Designing a nanobody against a CARD domain

The surface this nanobody covers is made of an extended strand near the target's N-terminus and the helices beside it. The target is a CARD domain-containing protein from Percomorphaceae, and the sequence shown may be just one domain of it.

Target sequence: ELKSKGKENKQKDKNIHFVECHRAALINRVSETGAILDKLREKDLISDENYDNVRGFKTTRNQMREILKIVTTKKGKDALYEILKGMKSLRPLMSELQGSQ

Starting nanobody: EVQLVESGGGLVQPGGSLRLSCAASGSTSGIIFAAWYRQAPGKGRELVAGIYSTGSTYYADSVKGRFTISRDNAKNTLYLQMNSLRPEDTAVYYCAFTKLGPDPYWATIYWGQGTLVTVSS

All structures and outcomes here are computed predictions, with no experimental check. Residues are numbered sequentially along each chain, without an antibody numbering scheme.

At the start, the binder's CDR3 runs along the target strand, making backbone hydrogen bonds, while CDR1 and CDR2 meet the helices around target H22 and E96. Each design mutates the parent, meaning the best binder so far. Mutations always belong to the binder.

Problem 1. What does I32F+A107M do to predicted binding?

Solution. It weakens binding, and the parent stays. In the parent, binder I32 rests against target H22, and the binder's A107 backbone bonds to target N15 and I16. The variant has no reliable pose. Added bulk may be the trouble, but neither mutation is tested alone.

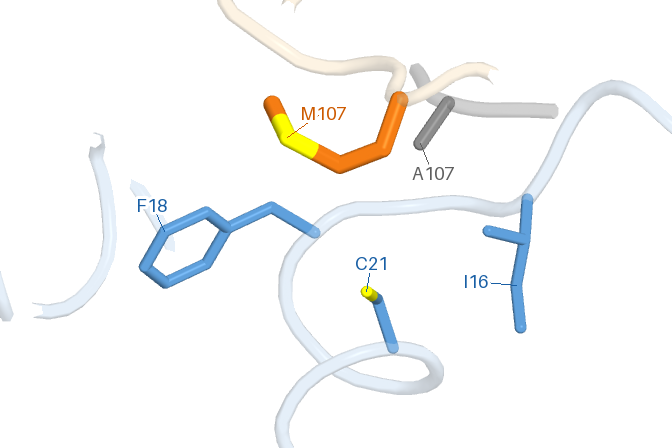
A107M near target I16, F18 and C21, with the old side chain gray, the new one orange and target residues blue. These views use one predicted model apiece and draw its polar contacts as dashes; the text counts only contacts that most of the models share.

Problem 2. Is Y52F+Y110N predicted to be a stronger binder than the parent, or a weaker one?

Solution. A weaker one, so it is dropped. Phenylalanine lacks the hydroxyl that lets binder Y52 hydrogen-bond to target H22, and asparagine removes the ring that binder Y110 lays against target K12. Either loss could matter, but the variant cannot be placed with confidence.

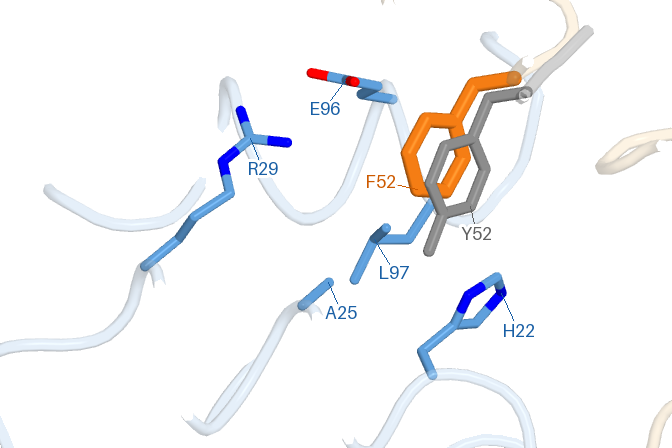
Y52F among target H22, E96 and L97.

Problem 3. Should Y105K+A107L be avoided?

Solution. No, it boosts predicted binding and becomes the parent. Binder K105 keeps the backbone bond to target F18 and turns tyrosine's hydrogen bond with target E82 into a salt bridge. Binder L107 loses the backbone bond to target N15 but reaches target F18 and C21. A positive charge plausibly suits the acidic patch, though the credit cannot be divided.

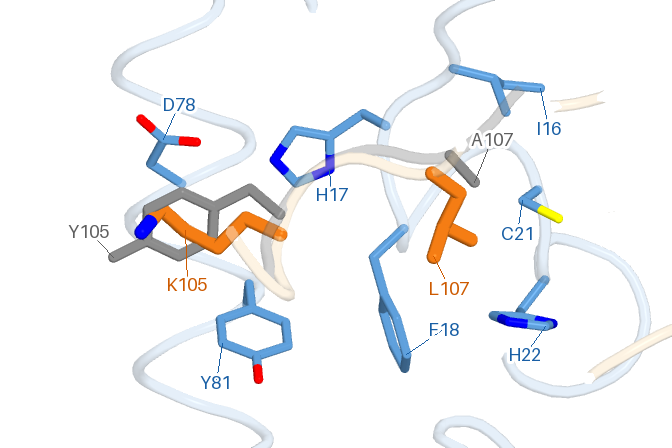
Y105K+A107L with target H17, F18, C21, D78 and Y81.

Problem 4. Is L107G deleterious to binding?

Solution. No, it is predicted to be advantageous and is carried forward. Glycine gives up leucine's contacts with target F18 and C21, but its backbone bonds to both target N15 and I16. Binder I32, Y52 and Y58 gain contacts with target H22, A25 and N28, respectively. Removing the side chain may let the whole binder settle more closely.

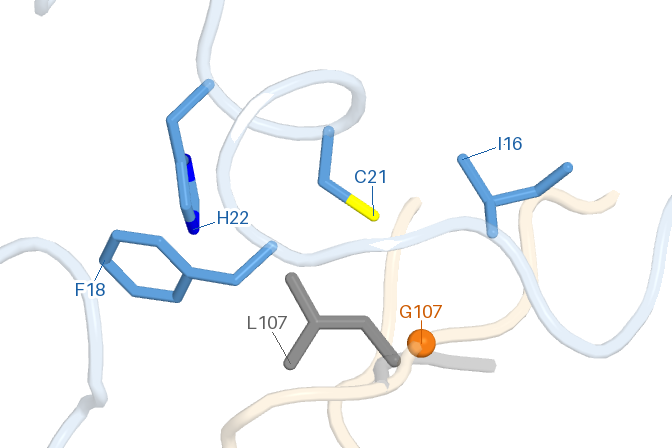
L107G beside target I16, F18 and C21.

Problem 5. What does T54Y+T108Y do to binding?

Solution. It greatly weakens predicted binding. In the parent, binder T54 hydrogen-bonds to target E96, and binder T108 lies against target K12 and K14. Tyrosine may be too large at either site, but no dependable pose shows which.

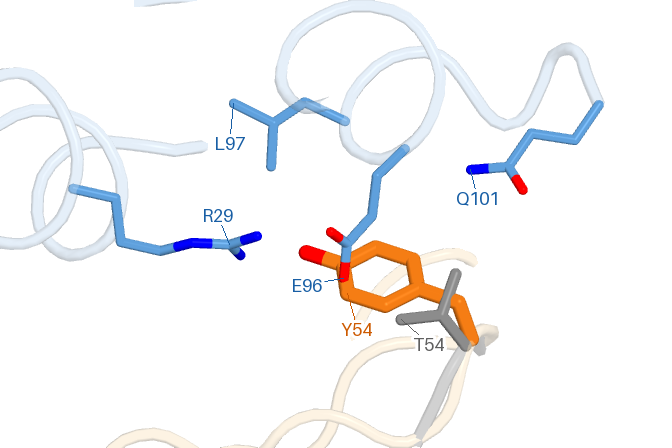
T54Y laid onto the parent's pose, near target R29, E96 and L97.

Problem 6. Which better describes L100W, a stronger binder than the parent or a weaker one?

Solution. A weaker one, as modelled. Binder L100 touches target F18 and Q98, whereas tryptophan touches target Q98 and Q101 and bonds to the Q98 backbone. The pose shifts, and binder I32, Y52 and T54 each lose an interaction. Fitting the large ring seems to cost more than it gains.

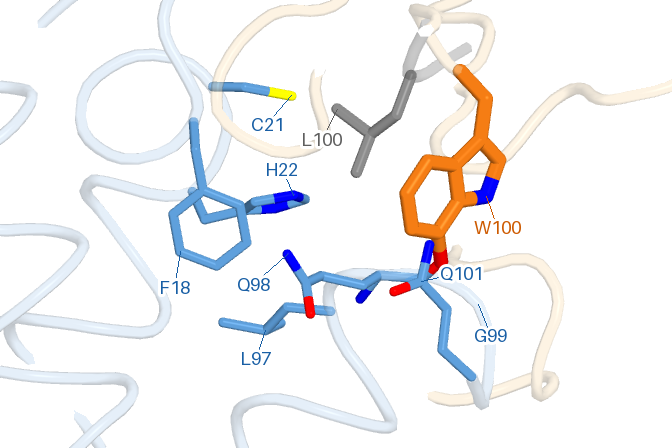
L100W with target F18, Q98 and Q101.

Problem 7. Should I109F be avoided?

Solution. Yes, predicted binding drops sharply. Phenylalanine keeps isoleucine's backbone bond to target D13 and its contact with target I16, and also reaches target C21. Binder L100 loses touch with target F18, but these changes hardly explain so large a drop.

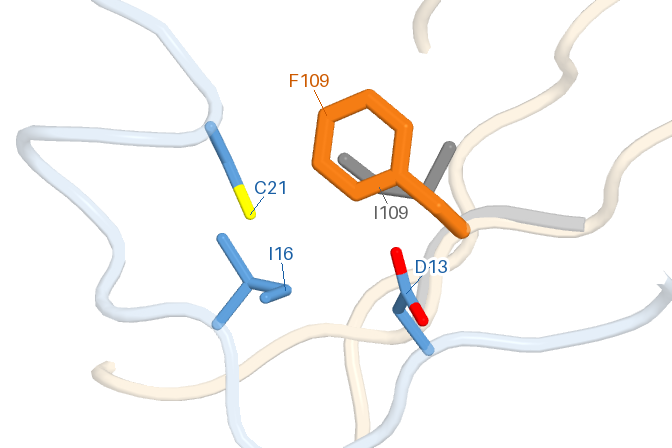
I109F beside target D13, I16 and C21.

Problem 8. Is Y58L+I109Y deleterious to binding?

Solution. Yes, severely so in the prediction. Binder position 58 trades target N28 for A25. Binder Y109 bonds to the backbone of target C21, but gives up target I16 and the backbone bond to target D13. Disturbed strand pairing is a plausible cause, though the mutations are not separated.

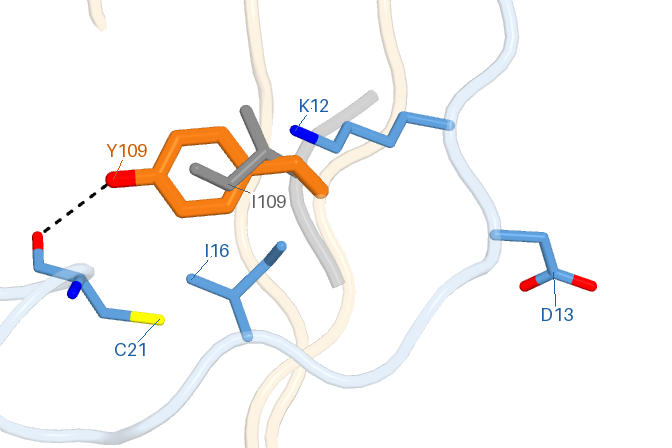
I109Y with target D13, I16 and C21.

Problem 9. What does I32V+G107L do to binding?

Solution. It weakens predicted binding. Binder position 32 moves from target H22 to G99. Leucine at binder 107 regains target F18 and C21 but loses the backbone bond to target N15, while binder Y52 and Y58 lose target A25 and N28. This largely undoes design 4, although valine may contribute.

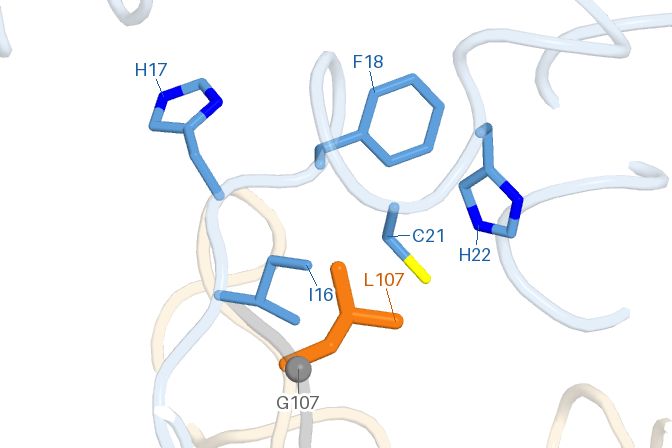
G107L near target I16, F18 and C21.

Problem 10. Is S56E+Y58M expected to bind more strongly than the parent, or more weakly?

Solution. Much more weakly. Binder S56 hydrogen-bonds to target E96. Glutamate instead forms a salt bridge with target R29 but brings its negative charge close to E96, and that repulsion may outweigh the gain. Methionine at binder 58 also exchanges target N28 for A25.

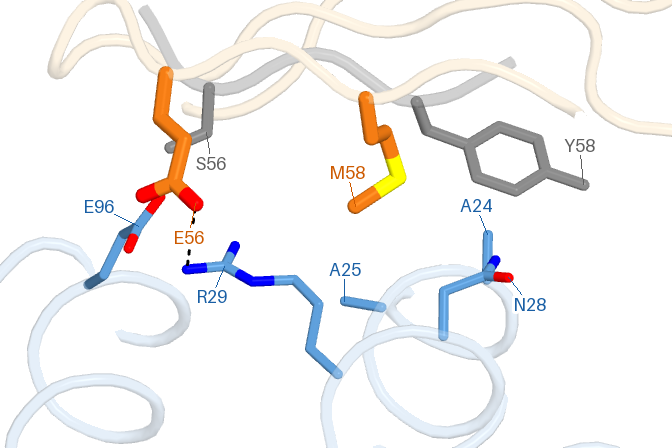
S56E+Y58M with target A24, A25, N28, R29 and E96.

Problem 11. Should G107D be avoided?

Solution. Yes, computed binding falls steeply, and no trustworthy pose emerges. Binder G107 lies close enough to bond to the backbone of target N15 and I16. Aspartate probably fits poorly there, adding both bulk and charge beside the nonpolar target I16 and C21.

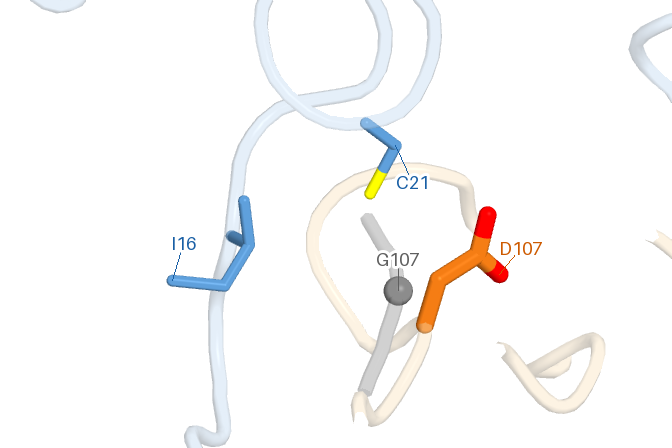
G107D laid onto the parent's pose, beside target I16 and C21.

Problem 12. Is P104M+G107N deleterious to binding?

Solution. Yes, it is predicted to be highly deleterious. Binder M104 touches target Q98 as proline does, and binder N107 keeps the backbone bonds while reaching target C21. Yet the CDR1 and CDR2 contacts gained in design 4 disappear. A side chain at 107 may prop the binder away, though losing proline's rigidity could also matter.

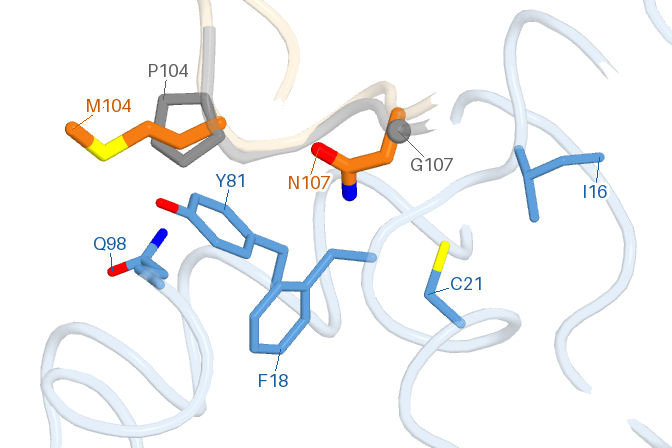
P104M+G107N with target I16, C21, Y81 and Q98.

Problem 13. What does Y58S+T98A do to binding?

Solution. It weakens modelled binding greatly. Binder Y58 rests on target A24 and N28, and binder T98 on target C21, but the smaller replacements only graze them. The pose shifts and binder G107 loses its bond to target N15, suggesting that one or both original side chains help seat the binder.

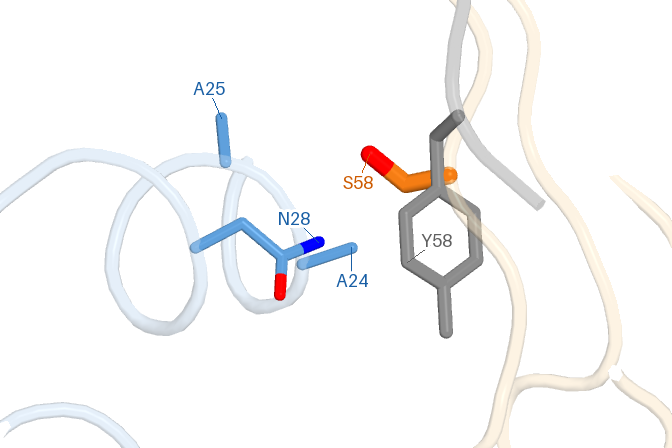
Y58S near target A24, A25 and N28.

Problem 14. Which better describes A34M+W106Y, a stronger binder than the parent or a weaker one?

Solution. A stronger one by prediction, and it becomes the parent. Binder Y106 keeps tryptophan's contacts with target N15 and H17, gives up target I16 and K74, and gains a hydrogen bond to target D78. A hydroxyl is a natural partner for that carboxylate. Binder position 34 has no lasting target contact before or after, but methionine could help indirectly.

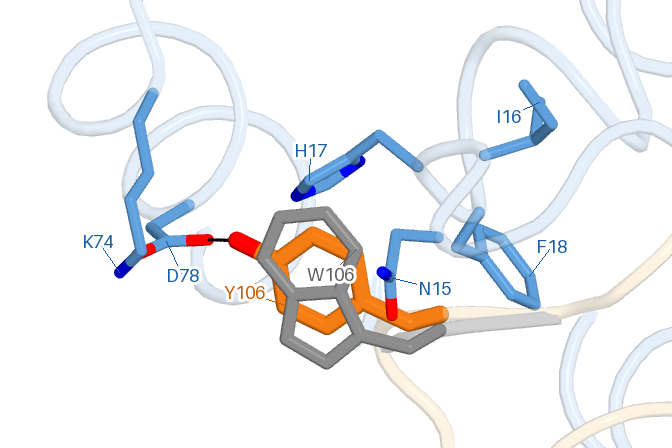
W106Y among target N15, H17, K74 and D78.

Problem 15. Should Y52T+Y58Q be avoided?

Solution. Yes, predicted binding drops heavily. Binder Y52 bonds to target H22 and lies against target E96 and L97, whereas threonine scarcely reaches E96. Binder Q58 adds a bond to the backbone of target A25, but the pose shifts and binder I32 leaves target H22. The shorter residue at 52 probably cannot span the helices.

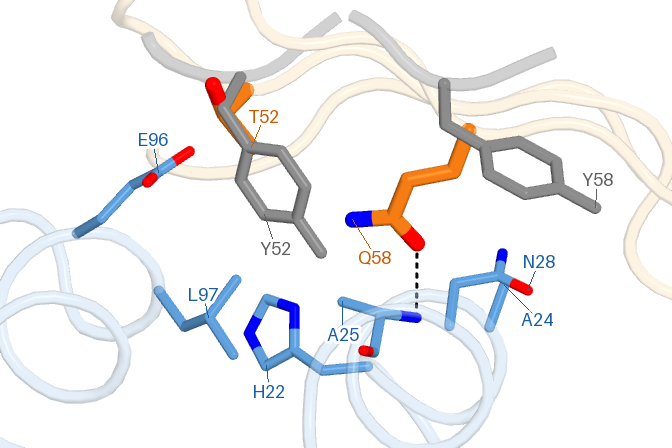
Y52T+Y58Q with target H22, A24, A25, E96 and L97.

Problem 16. Is L100F+Y106W deleterious to binding?

Solution. Yes, the predicted loss is large, and the pose is uncertain. The mutations replace the leucine touching target Q98 and the tyrosine bonded to target D78. Earlier parents accommodate tryptophan at binder 106, which casts suspicion on F100 without isolating it.

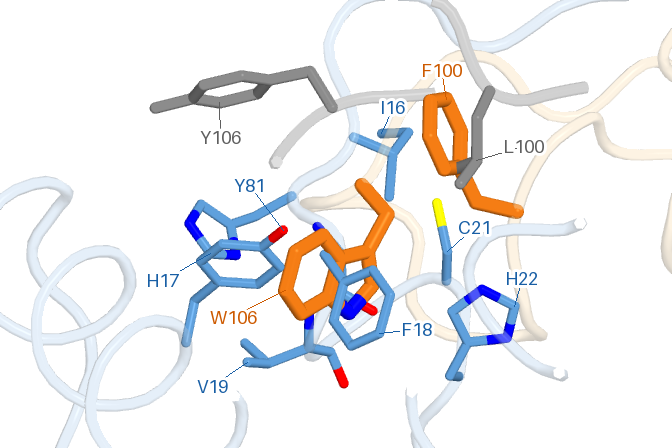
L100F+Y106W laid onto the parent's pose, near target H17, F18, C21 and H22.

Problem 17. What does I32G do to binding?

Solution. It weakens predicted binding sharply. Binder I32 leans on target H22, while glycine makes no persistent contact. Binder Y52 also loses both its hydrogen bond and its packing with H22, so isoleucine appears to support this whole cluster.

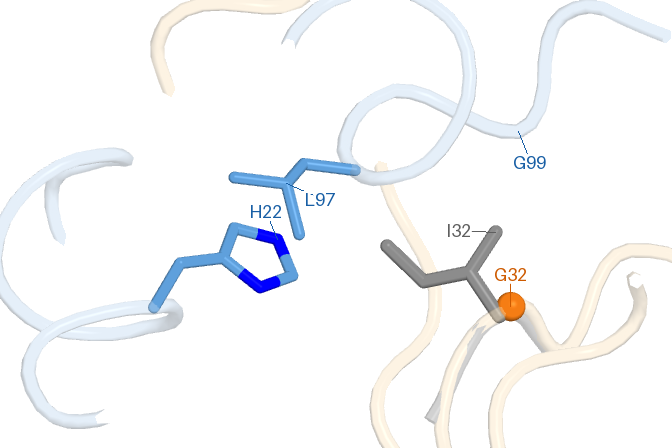
I32G near target H22, L97 and G99.

Problem 18. On the current parent, does Y52F+Y110N give a stronger binder or a weaker one?

Solution. A far weaker one, as computed. Binder F52 stays against target E96 and L97 but loses target H22, and binder N110 lets go of target K12. Binder I32, T54 and Y58 lose interactions too. This supports the reading of design 2, though the mutations remain paired.

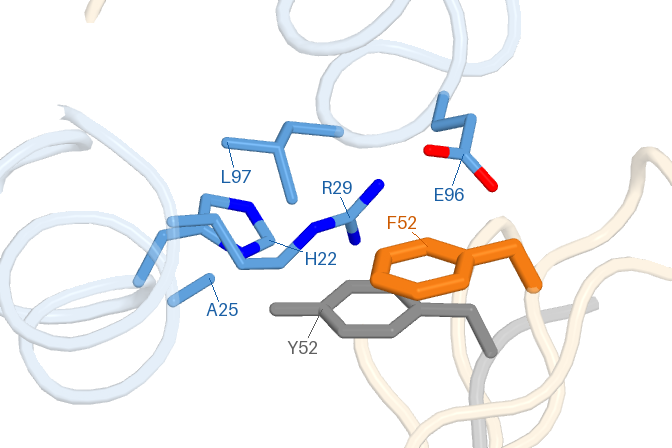
Y52F with target H22, A25, E96 and L97.

Problem 19. Should S56V+Y110I be avoided?

Solution. Yes, predicted binding falls a long way. Binder V56 touches target E96 but cannot supply serine's hydrogen bond, and binder T54 loses its bond there as well. Binder I110 leaves target K12 and only brushes target Q11, while the salt bridge from binder E1 to K12 disappears. Either site could account for the decline.

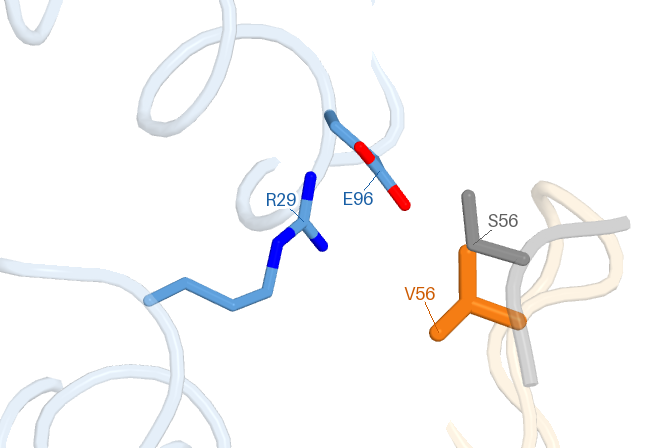
S56V beside target R29 and E96.

The best overall is design 14, which carries A34M+Y105K+W106Y+A107G relative to the start and is predicted to bind far better, with a confidently modelled interface.

Final nanobody: EVQLVESGGGLVQPGGSLRLSCAASGSTSGIIFMAWYRQAPGKGRELVAGIYSTGSTYYADSVKGRFTISRDNAKNTLYLQMNSLRPEDTAVYYCAFTKLGPDPKYGTIYWGQGTLVTVSS

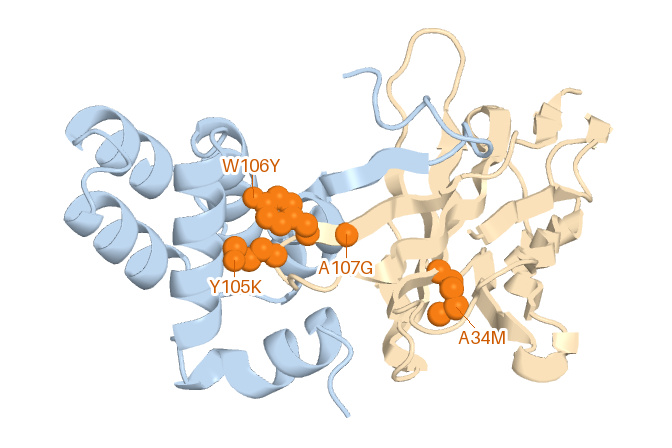
The final complex, with the target pale blue, the binder pale orange and side chains that differ from the start as orange spheres.

The predictions favor a binder that pairs backbone to backbone with the target stretch from Q11 to F18, through binder positions 105, 107, 109 and 111. Glycine is preferred at 107, where it beats leucine and aspartate directly, and isoleucine is preferred to aromatic rings at 109. Facing target D78 and E82, lysine at binder 105 and tyrosine at 106 appear suitable, although each arrives with a second mutation and lysine's salt bridge is absent from the final model.

On the helices, the predictions favor binder I32 and Y52 together at target H22, and the small hydroxyl side chains of binder T54 and S56 at target E96. They also favor keeping binder Y58 against target A24, binder T98 against target C21, binder L100 against target Q98 and binder Y110 against target K12. Of these, only positions 32 and 100 are tested alone.

The binder changes to avoid, by these predictions, are bulk or charge at 107, large rings at 100 and 109, removal of the side chain at 32, and probably an acidic residue beside target E96 or loss of the CDR2 hydroxyls. A new contact seldom pays here if it unsettles the strand pairing or the grip on target H22 and E96.